The starting design is a 65-residue minibinder set against a sulfocyanin-like C-terminal domain-containing protein from an unclassified Candidatus Rokubacteria. Its first strand pairs backbone to backbone with a target strand, while two more strands lie over a largely hydrophobic face. Nothing here was made or tested in a lab: structures and outcomes alike are computed.

Target sequence: MRVIVPLGWTVHVSFENKGLAALPHSLVIIKPVTPLPIEDGAPAFPRALTVKLVPGLLAGETDSFEFVANKEGRFLFFCGVTGHGVAGMWDDLIVSTEATRPRVQVTRKGGAEETKRLLARDGHAWRRLAEGEKLALLSGFLGERRPEFPFAPNVYKARLEDFYHYQDRLAISLDRALFLINEQIVQGGR

Starting binder: QPKEVDEEGVDVLLKLRFVKPTEDNETINYLFKANMDYGGPEVVAALVEVTDEEASSFEALLERQ

Computed backbone of the complex, before any changes:
């Protein structure tokens, strides 16, 4: 998603955690940085954040805030809960001198929902994927929003093939397997 | 074009209201919903252009969606 607001307009934000995943969530408007923050975030506009930022709002909790979009450029709606923003819980906010009215551009961040669903599956599901599907899954997982996973899709593919070679590992989910593999590579300098 | 948002199918419900700065105190409000979730939203915000009177009843308008 991309929200476009004309320069100088006031934005009122109402935030609700619907509790679908039973995870805490928060919101802050930030300037884009590389790498993305693991948690927290510096508000790009005064008071442009939920009161609970790192702890986040629990299921059914609400918050609201307002800010004046008085700086032109690209910003992010960003979740400040540990690991959420880097996992992809952000969307674009464009403050534009050329826009005369607010707009929303509908975007899909690739196959994010399909990737999320497949990552909850295990080594049996992995082994049923075609080679192109395996690379597409890893490319979707590794997208620009995962700086903590620094290697190419083919590196993680080869490691997953070795990981799931052992029958007692087949019940381990893909996301857990990727986390374990990545920790081993990064710490081991491999 | 506005889309109906399934509020039960989302993890975060984000509602935005925009207020135009004018010298004559005219306020133009736009209401829409946005969803944020892991790996990017599936659900698209509904953009609804409203009158000033409808904007003062913001919660009532959003409850219809």
């Amino acid at each position: 998603m991309r929200v476009i607001v004309p320069l100088g307009w006031t934005v009122h934000v109402s935030f609700e955690n619907k509790g679908l995943a039973a995870l805490p969530h928060s919101l802050v408007i930030i300037k884009p940085v590389t790498p993305l923050p693991i948690e927290d975030g510096a508000p790009a506009f005064p008071r442009a954040l939920t009161v609970k930022l790192v702890p986040g709002l629990l299921a059914g909790e609400t918050d609201s805030f307002e800010f004046v979009a008085n700086k032109e450029g690209r910003f992010l709606f960003f979740c400040g809960v540990t690991g959420h923003g880097v996992a992809g819980m952000w969307d674009d906010l464009i403050v534009s001198t050329e826009a005369t009215r607010p707009r929303v551009q509908v975007t899909r961040k690739g196959g994010a929902e399909e990737t999320k669903r497949l990552l909850a599956r295990d080594g049996h599901a992995w082994r049923r994927l075609a080679e192109g599907e395996k690379l597409a899954l890893l490319s979707g997982f590794l997208g620009e929003r995962r700086p903590e996973f620094p290697f190419a899709p083919n590196v993680y593919k080869a490691r997953l093939e070795d990981f799931y070679h052992y029958q007692d590992r087949l019940a381990i989910s893909l996301d857990r397997a990727l986390f374990l593999i990545n920790e081993q590579i990064v710490q081991g300098g491999r | 074009q506005p889309k109906e948002v399934d509020e039960e199918g989302v993890d975060v419900l984000l509602k935005l209201r925009f207020v135009k700065p004018t010298e004559d105190n005219e306020t133009i409000n736009y209401l829409f919903k946005a969803n944020m979730d892991y790996g990017g939203p599936e659900v698209v915000a509904a953009l609804v252009e409203v009158t000033d009177e409808e904007a003062s009843s913001f919660e009532a308008l959003l409850e219809r969606q």

The binder's first strand runs along target T10 to K18, with binder V12, L14, L16 and F18 facing nonpolar target side chains. Binder Y30 and F32 lie near target W9 and V104 respectively, and binder M36 rests on target L27, F77 and M89. Every substitution below is in the binder, and each variant is built on and compared with the incumbent, the best design so far.

## Variant 1

Problem: In which direction does E7→R/L14→G/K15→P push predicted binding?

Solution: Sharply downward, and the model cannot place the binder reliably. In the starting design, E7 forms a salt bridge with target K18, L14 rests on target V13 and F77, and K15 pairs with target S14. Arginine reverses a charge, glycine removes a hydrophobic side chain, and proline lacks the backbone NH used in strand pairing. Any of these could contribute.

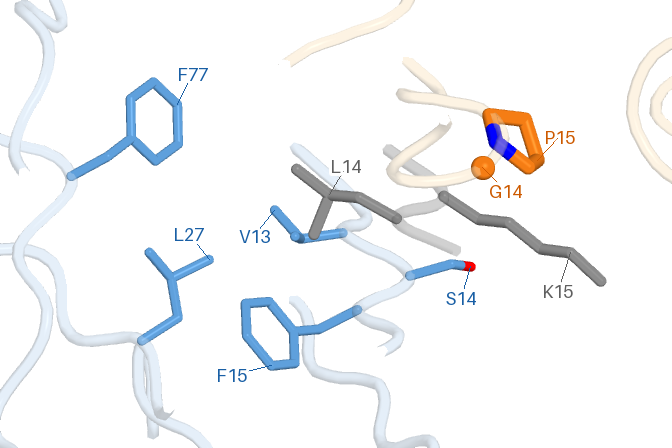
L14→G/K15→P near target V13, S14 and F77, with old side chains gray, new ones orange and target residues blue. Throughout, dashed lines are the polar contacts of just the one model drawn; the discussion ignores those that don't recur across predictions.

## Variant 2

Problem: Does A34→Q/E42→D/E49→D do anything to predicted binding at all?

Solution: Not really, it's neutral. The binder shifts, and position 34 trades contact with target M1 for a hydrogen bond to the backbone of target F77. Position 42 leaves the like-charged target E113, but position 49 loses its salt bridge with target R101. Gains and losses may cancel, and the starting design stays.

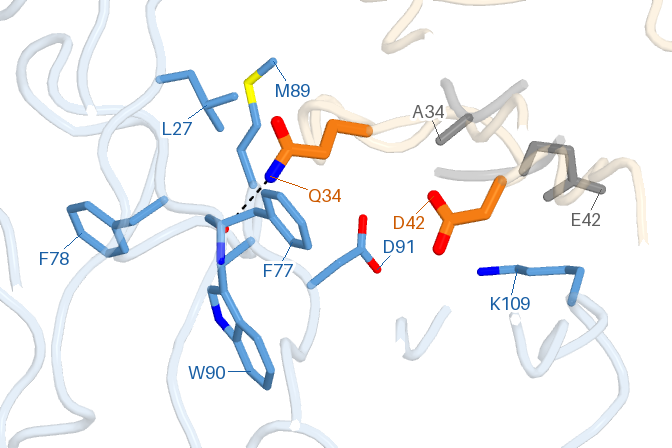
E42→D/A34→Q near target F77, D91 and K109, with the old binder overlaid on the new pose.

## Variant 3

Problem: Should V12→I/K15→V/P41→F be avoided?

Solution: No, it boosts predicted binding and becomes the incumbent. Binder P41 touched only target K109. In the shifted pose, F41 nestles against target M1, V3, F77 and D91, with backbone hydrogen bonds to M1 and D91. That extra burial is a plausible cause, though it is not isolated. Binder I12 still meets target F15, H25 and M89, and V15, a natural strand former, keeps the pairing with target S14.

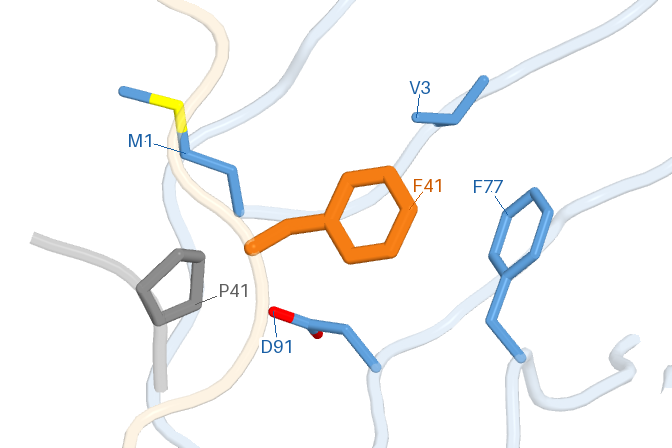
P41→F among target M1, V3, F77 and D91, with the old binder overlaid on the new pose.

## Variant 4

Problem: Does F18→I/V19→T/L62→M sacrifice predicted binding strength?

Solution: No, modelled strength improves, and all three carry forward. Binder I18 keeps target V5, W9, V11 and P102 while giving up V3. Binder T19 pairs with target T10 as valine did, and position 62, in a helix, stays off the interface. Isoleucine and threonine both suit strands, but the contacts don't explain the gain.

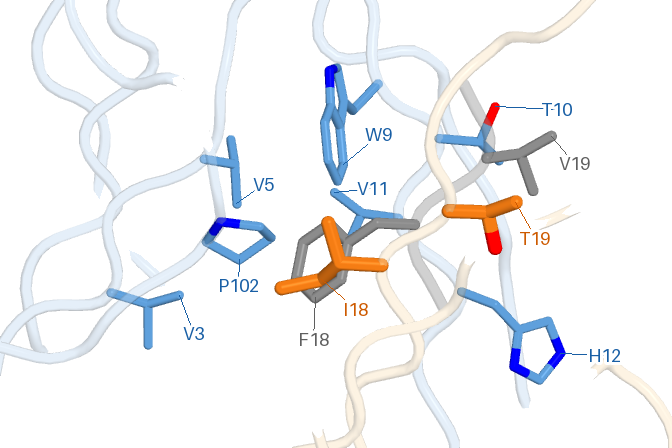
F18→I/V19→T beside target V5, W9, T10, V11 and P102.

## Variant 5

Problem: Does the E7→Q/D11→Y/L16→I variant still hold onto the target as well as before?

Solution: No, it is predicted to hold on less well. Binder L16 reached target V3, V13 and F77, whereas isoleucine, which branches nearer the backbone, reaches only F77. Binder Y11 adds backbone pairing with target G19 but loses aspartate's hydrogen bond to target H25 and its contact with L20. Position 7 has no lasting contact either way. Thinner packing at 16 may be the cost.

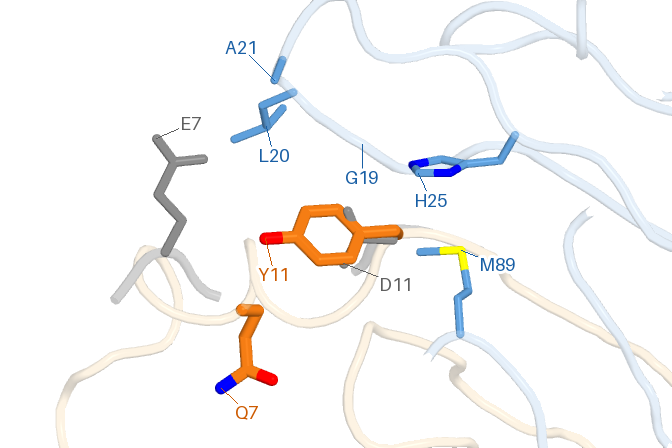
D11→Y/E7→Q near target G19, L20, H25 and M89.

## Variant 6

Problem: Which way does E7→R/G9→A/E63→D push predicted binding?

Solution: Nowhere; it stays put, as does the incumbent. Binder positions 7 and 63 remain clear of the target, and position 9 only grazes target L20 before and after. The tolerance of R7 suggests that variant 1 suffered mainly from its strand substitutions, although the background has since changed.

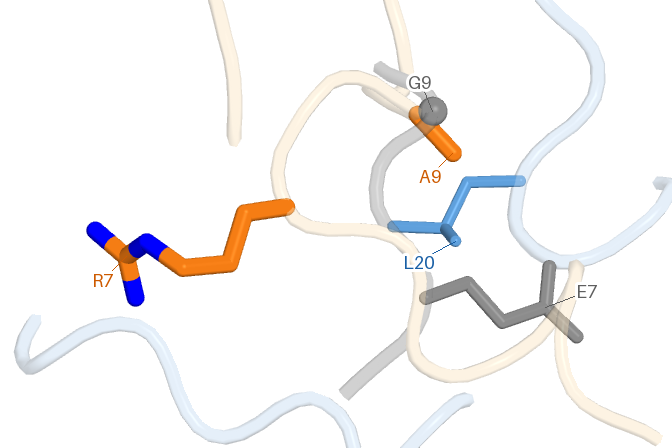
G9→A/E7→R near target L20.

## Variant 7

Problem: Does L16→V/T19→L/M36→L have any effect on predicted binding?

Solution: Yes, it weakens it. Binder V16 keeps target V13 but lets go of V3 and F77. Binder L36 keeps target M89 and W90 but loses L27 and F77, which the longer methionine reached. L19 adds side-chain contact with target T10, yet the binder shifts, and the two shortened side chains probably leave the hydrophobic face underfilled.

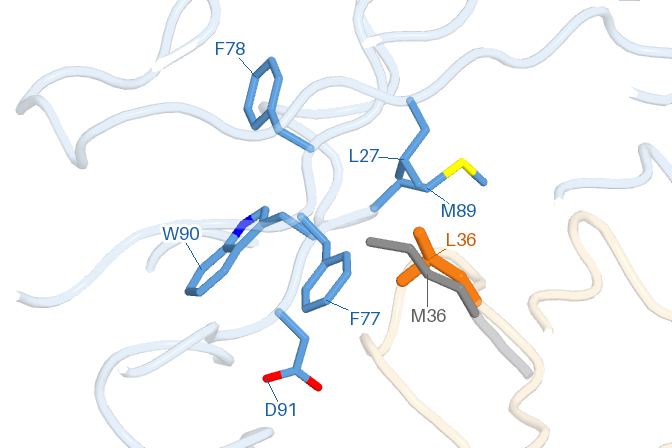
M36→L near target L27, F77, M89 and W90.

## Variant 8

Problem: Should L14→M/M36→L/G40→T be avoided?

Solution: Yes, predicted binding drops steeply. The pose moves, and binder position 14 swaps target F15 and L27 for V13 and F77. Binder L36 merely brushes target M89, surrendering methionine's broad contact. T40 loses glycine's light touch on target G88, W90, D91 and K109, perhaps because this loop has little room for a side chain. The blame cannot be divided.

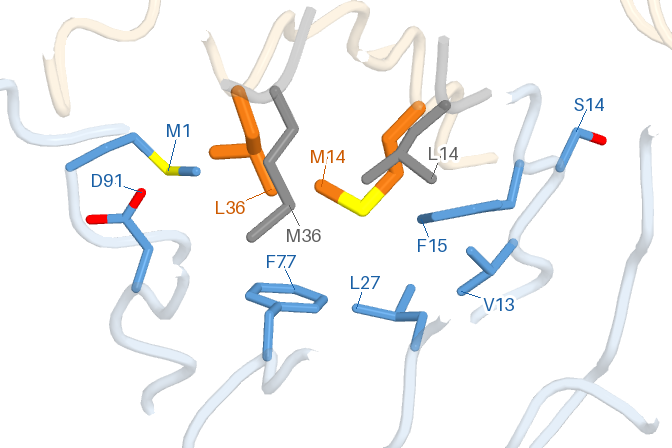
L14→M/M36→L near target V13, F15, L27 and F77.

## Variant 9

Problem: Does K3→V/D11→W/F41→L give up predicted binding strength?

Solution: No, modelled strength is preserved, and the incumbent stays. Binder L41 keeps the backbone bonds to target M1 and D91 and touches F77 instead of V3, so another sizeable hydrophobe seems to serve. Binder W11 loses contact with target L20, H25 and M89 but adds pairing with G19, suggesting that aspartate is not essential. Binder position 3 remains off the interface.

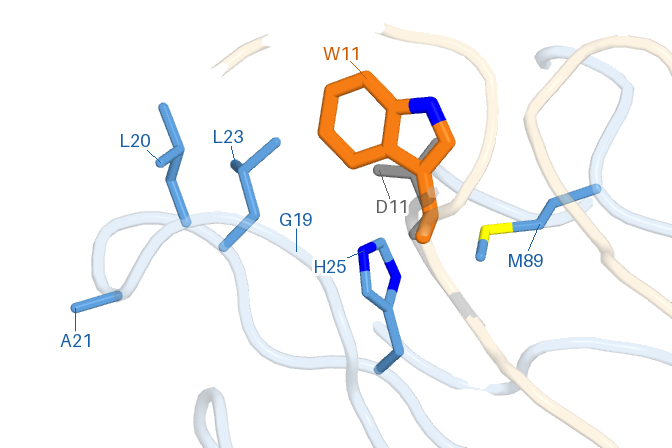
D11→W near target G19, L20, H25 and M89.

## Variant 10

Problem: Does the F32→P/F41→D/E42→Q variant grip the target as well as before?

Solution: No, its predicted grip is far weaker. The binder shifts and all three positions lose touch with the target. Binder F32 had covered target V3, P102, R103 and V104, and proline both removes that ring and fits poorly in a strand. D41 puts a negative charge where phenylalanine lay against target D91, which likely adds repulsion. Binder E42 had only skimmed target M1.

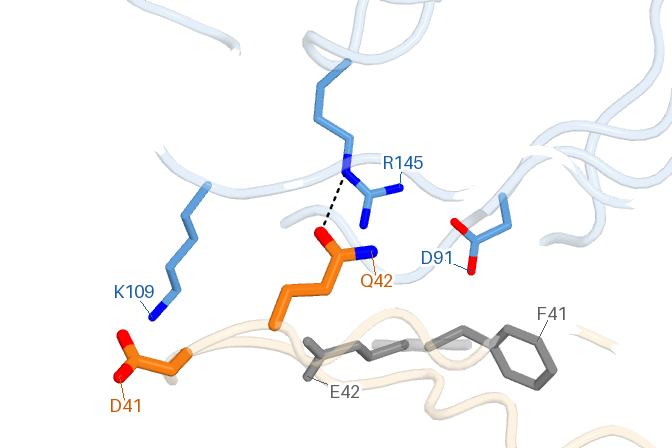
F41→D/E42→Q near target D91, K109 and R145, with the old binder overlaid on the new pose.

## Variant 11

Problem: In which direction does V15→I/Y30→F/Y38→K move predicted binding?

Solution: Downward. Binder Y38 hydrogen-bonded to target H84 and leaned on A87 and M89, while lysine finds no lasting partner. In the shifted pose, binder F30 leaves target W9 and R101 and lies on P102, R103 and V104. I15 keeps the pairing with target S14, so the two lost tyrosines are the likelier causes.

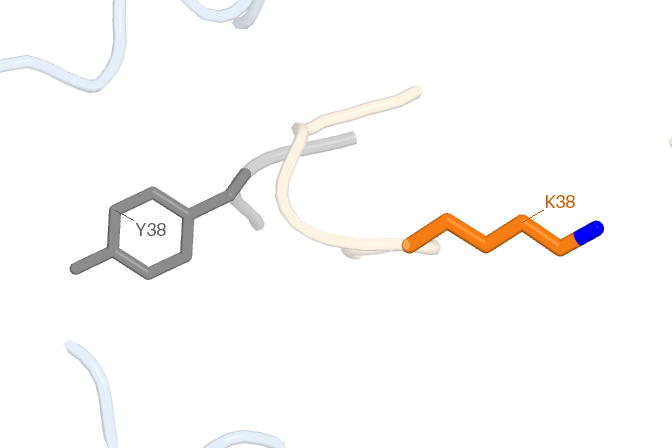
Y38→K with the old binder overlaid on the new pose and no target residue near enough to draw.

## Variant 12

Problem: Does D11→L/K20→W/M36→R change predicted binding at all?

Solution: Yes, it weakens it. Binder R36 gains a salt bridge with target D91 but, as the pose shifts, abandons L27, F77 and W90. A charge pair may be poor payment for that nonpolar packing. Binder L11 is left with only backbone pairing to target K18 and G19, while W20 adds target G8 to its contact with W9.

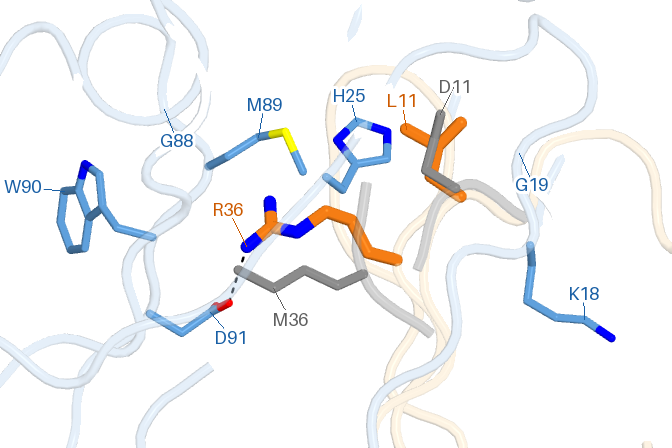
D11→L/M36→R near target K18, H25, M89 and D91, with the old binder overlaid on the new pose.

## Variant 13

Problem: Should V15→A/E42→Y/V43→H be avoided?

Solution: Yes, predicted binding drops. Binder V43 sat against target M1 and V104, and the more polar histidine holds neither. Binder Y42 finds target R145 as the pose moves. A15 still pairs with target S14, but alanine favors strands less than valine does and may loosen this one.

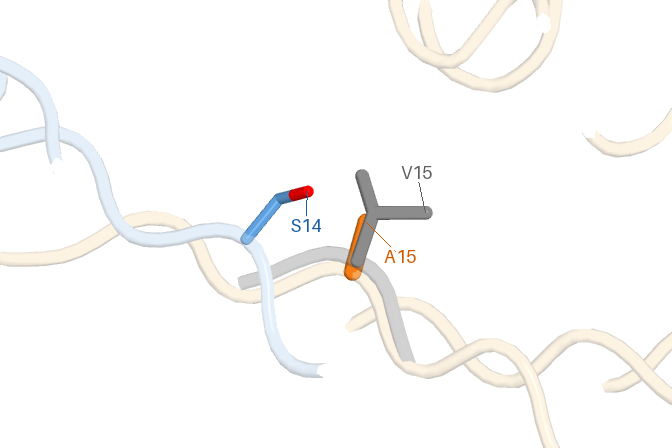
V15→A beside target S14.

## Variant 14

Problem: Does E4→H/V10→Y/I12→L sacrifice predicted binding strength?

Solution: Yes, some modelled strength is lost. Binder L12 keeps target F15 and H25 but loses M89. Binder Y10 still touches target K18 but drops its backbone bond to L20, and position 4 stays uninvolved. Binder L16 also slips off target F77, suggesting that changes at this end unsettle the strand farther along.

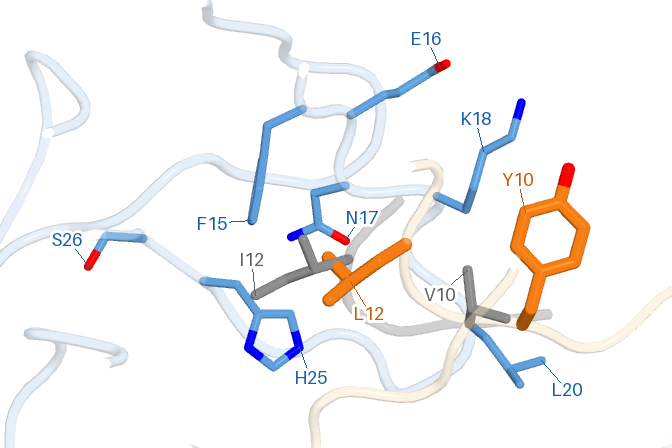
I12→L/V10→Y near target F15, K18, L20 and H25.

## Variant 15

Problem: Does the K3→A/L13→M/V15→A variant hold on as well as before?

Solution: No, its predicted hold is weaker. Binder M13 retains pairing with target E16 and contact with K18, A15 still pairs with target S14, and position 3 touches nothing. The contacts explain little. A15 also appears in variant 13, which makes reduced strand preference a reasonable suspect.

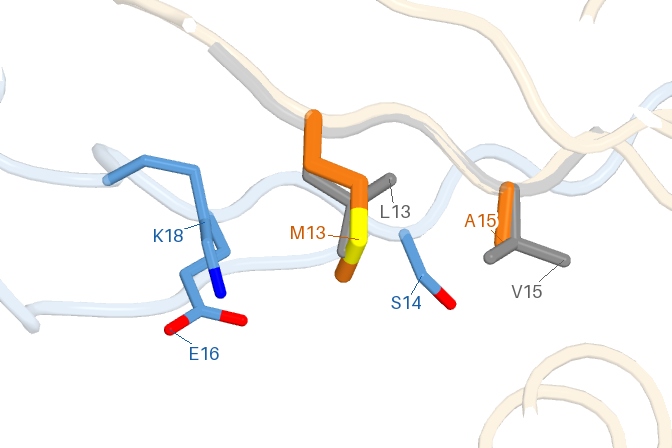
L13→M/V15→A beside target S14, E16 and K18.

## Variant 16

Problem: Which way does L16→F/E23→D/Y30→W push predicted binding?

Solution: Upward, and this becomes the incumbent. Binder F16 meets the same target V3, V13 and F77 as leucine, and W30 the same target W9, R101 and P102 as tyrosine. Larger rings probably fill these sites more fully, though neither is tried alone. Binder D23 stays off the interface, while F41 gains packing against target M1 and R2.

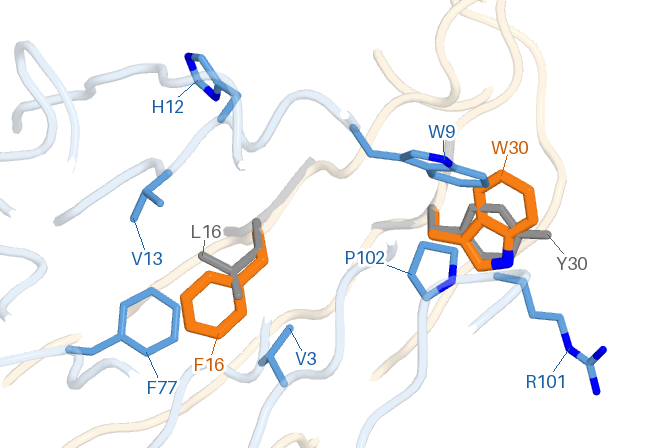
L16→F/Y30→W against target V3, W9, V13, F77, R101 and P102.

## Variant 17

Problem: Does D11→V/K20→S/V43→P do anything to predicted binding?

Solution: Yes, it weakens it greatly. Binder P43 keeps target M1 but loses V104, and binder F32 comes away from target P102 and R103, so proline may distort the third strand. Binder V11 loses target L20, H25 and M89, although W11 did so in variant 9 without a net penalty. S20 still touches target W9.

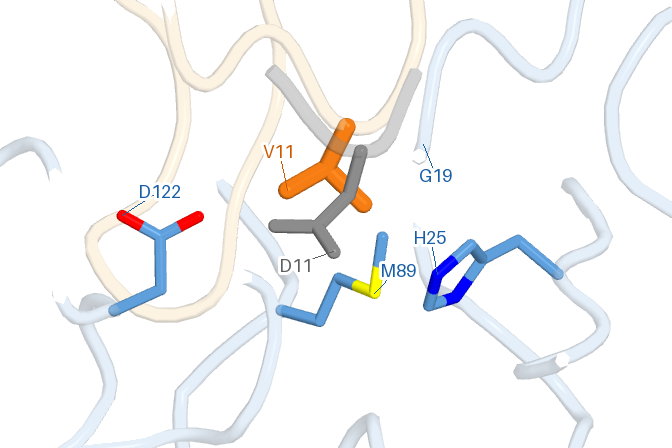
D11→V near target G19, H25 and M89, with the old binder overlaid on the new pose.

## Variant 18

Problem: Should K20→S/D24→P/F32→V be avoided?

Solution: Yes, predicted binding falls. Binder F32 spanned target P102, R103 and V104, while valine, probably too short, makes no lasting contact. Binder S20 stays on target W9 and position 24 remains off the interface. The pose also shifts, drawing binder D11 and I12 away from target M89.

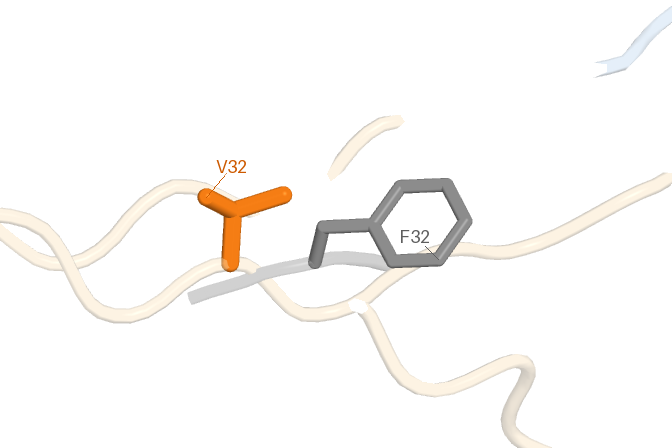
F32→V with the old binder overlaid on the new pose and no target residue near enough to draw.

## The overall best design

Variant 16 is the overall best, carrying V12→I/K15→V/L16→F/F18→I/V19→T/E23→D/Y30→W/P41→F/L62→M. It is predicted to bind far better than the start, with a confidently modelled interface.

Final binder: QPKEVDEEGVDILLVFRITKPTDDNETINWLFKANMDYGGFEVVAALVEVTDEEASSFEALMERQ

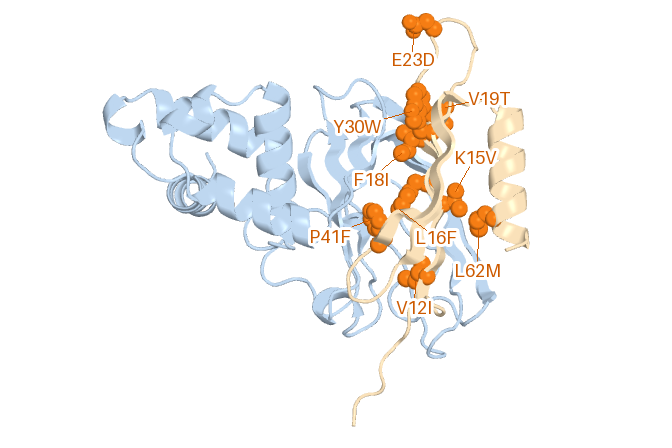
The whole final complex, with the target pale blue, the binder pale orange and side chains that differ from the start as orange spheres.

## What this target wants

Substitutions came in groups, so preferences at single positions are inferences. The predictions favor an unbroken binder strand from 11 to 19, paired with target K18 to T10, with valine at 15 and threonine at 19. Its packing side should be hydrophobic: I12 against target F15, H25 and M89, L14 against target F15 and L27, F16 against target V3, V13 and F77, and I18 against target V5, W9 and V11.

Beyond that strand, they favor large rings at binder 30 and 32 over target W9 and R101 to V104, methionine's reach at 36, and tyrosine at 38 beside target H84. Binder G40 lies against target G88, position 41 suits phenylalanine or leucine beside target M1 and D91, and 43 suits valine against target M1 and V104.

The predictions disfavor proline in the strands, alanine at 15, short or beta-branched side chains at 16 and 32, and charges at 36, 38 or 41. A new salt bridge or hydrogen bond does not guarantee a gain: the favored designs keep the strand paired and the hydrophobic face well filled.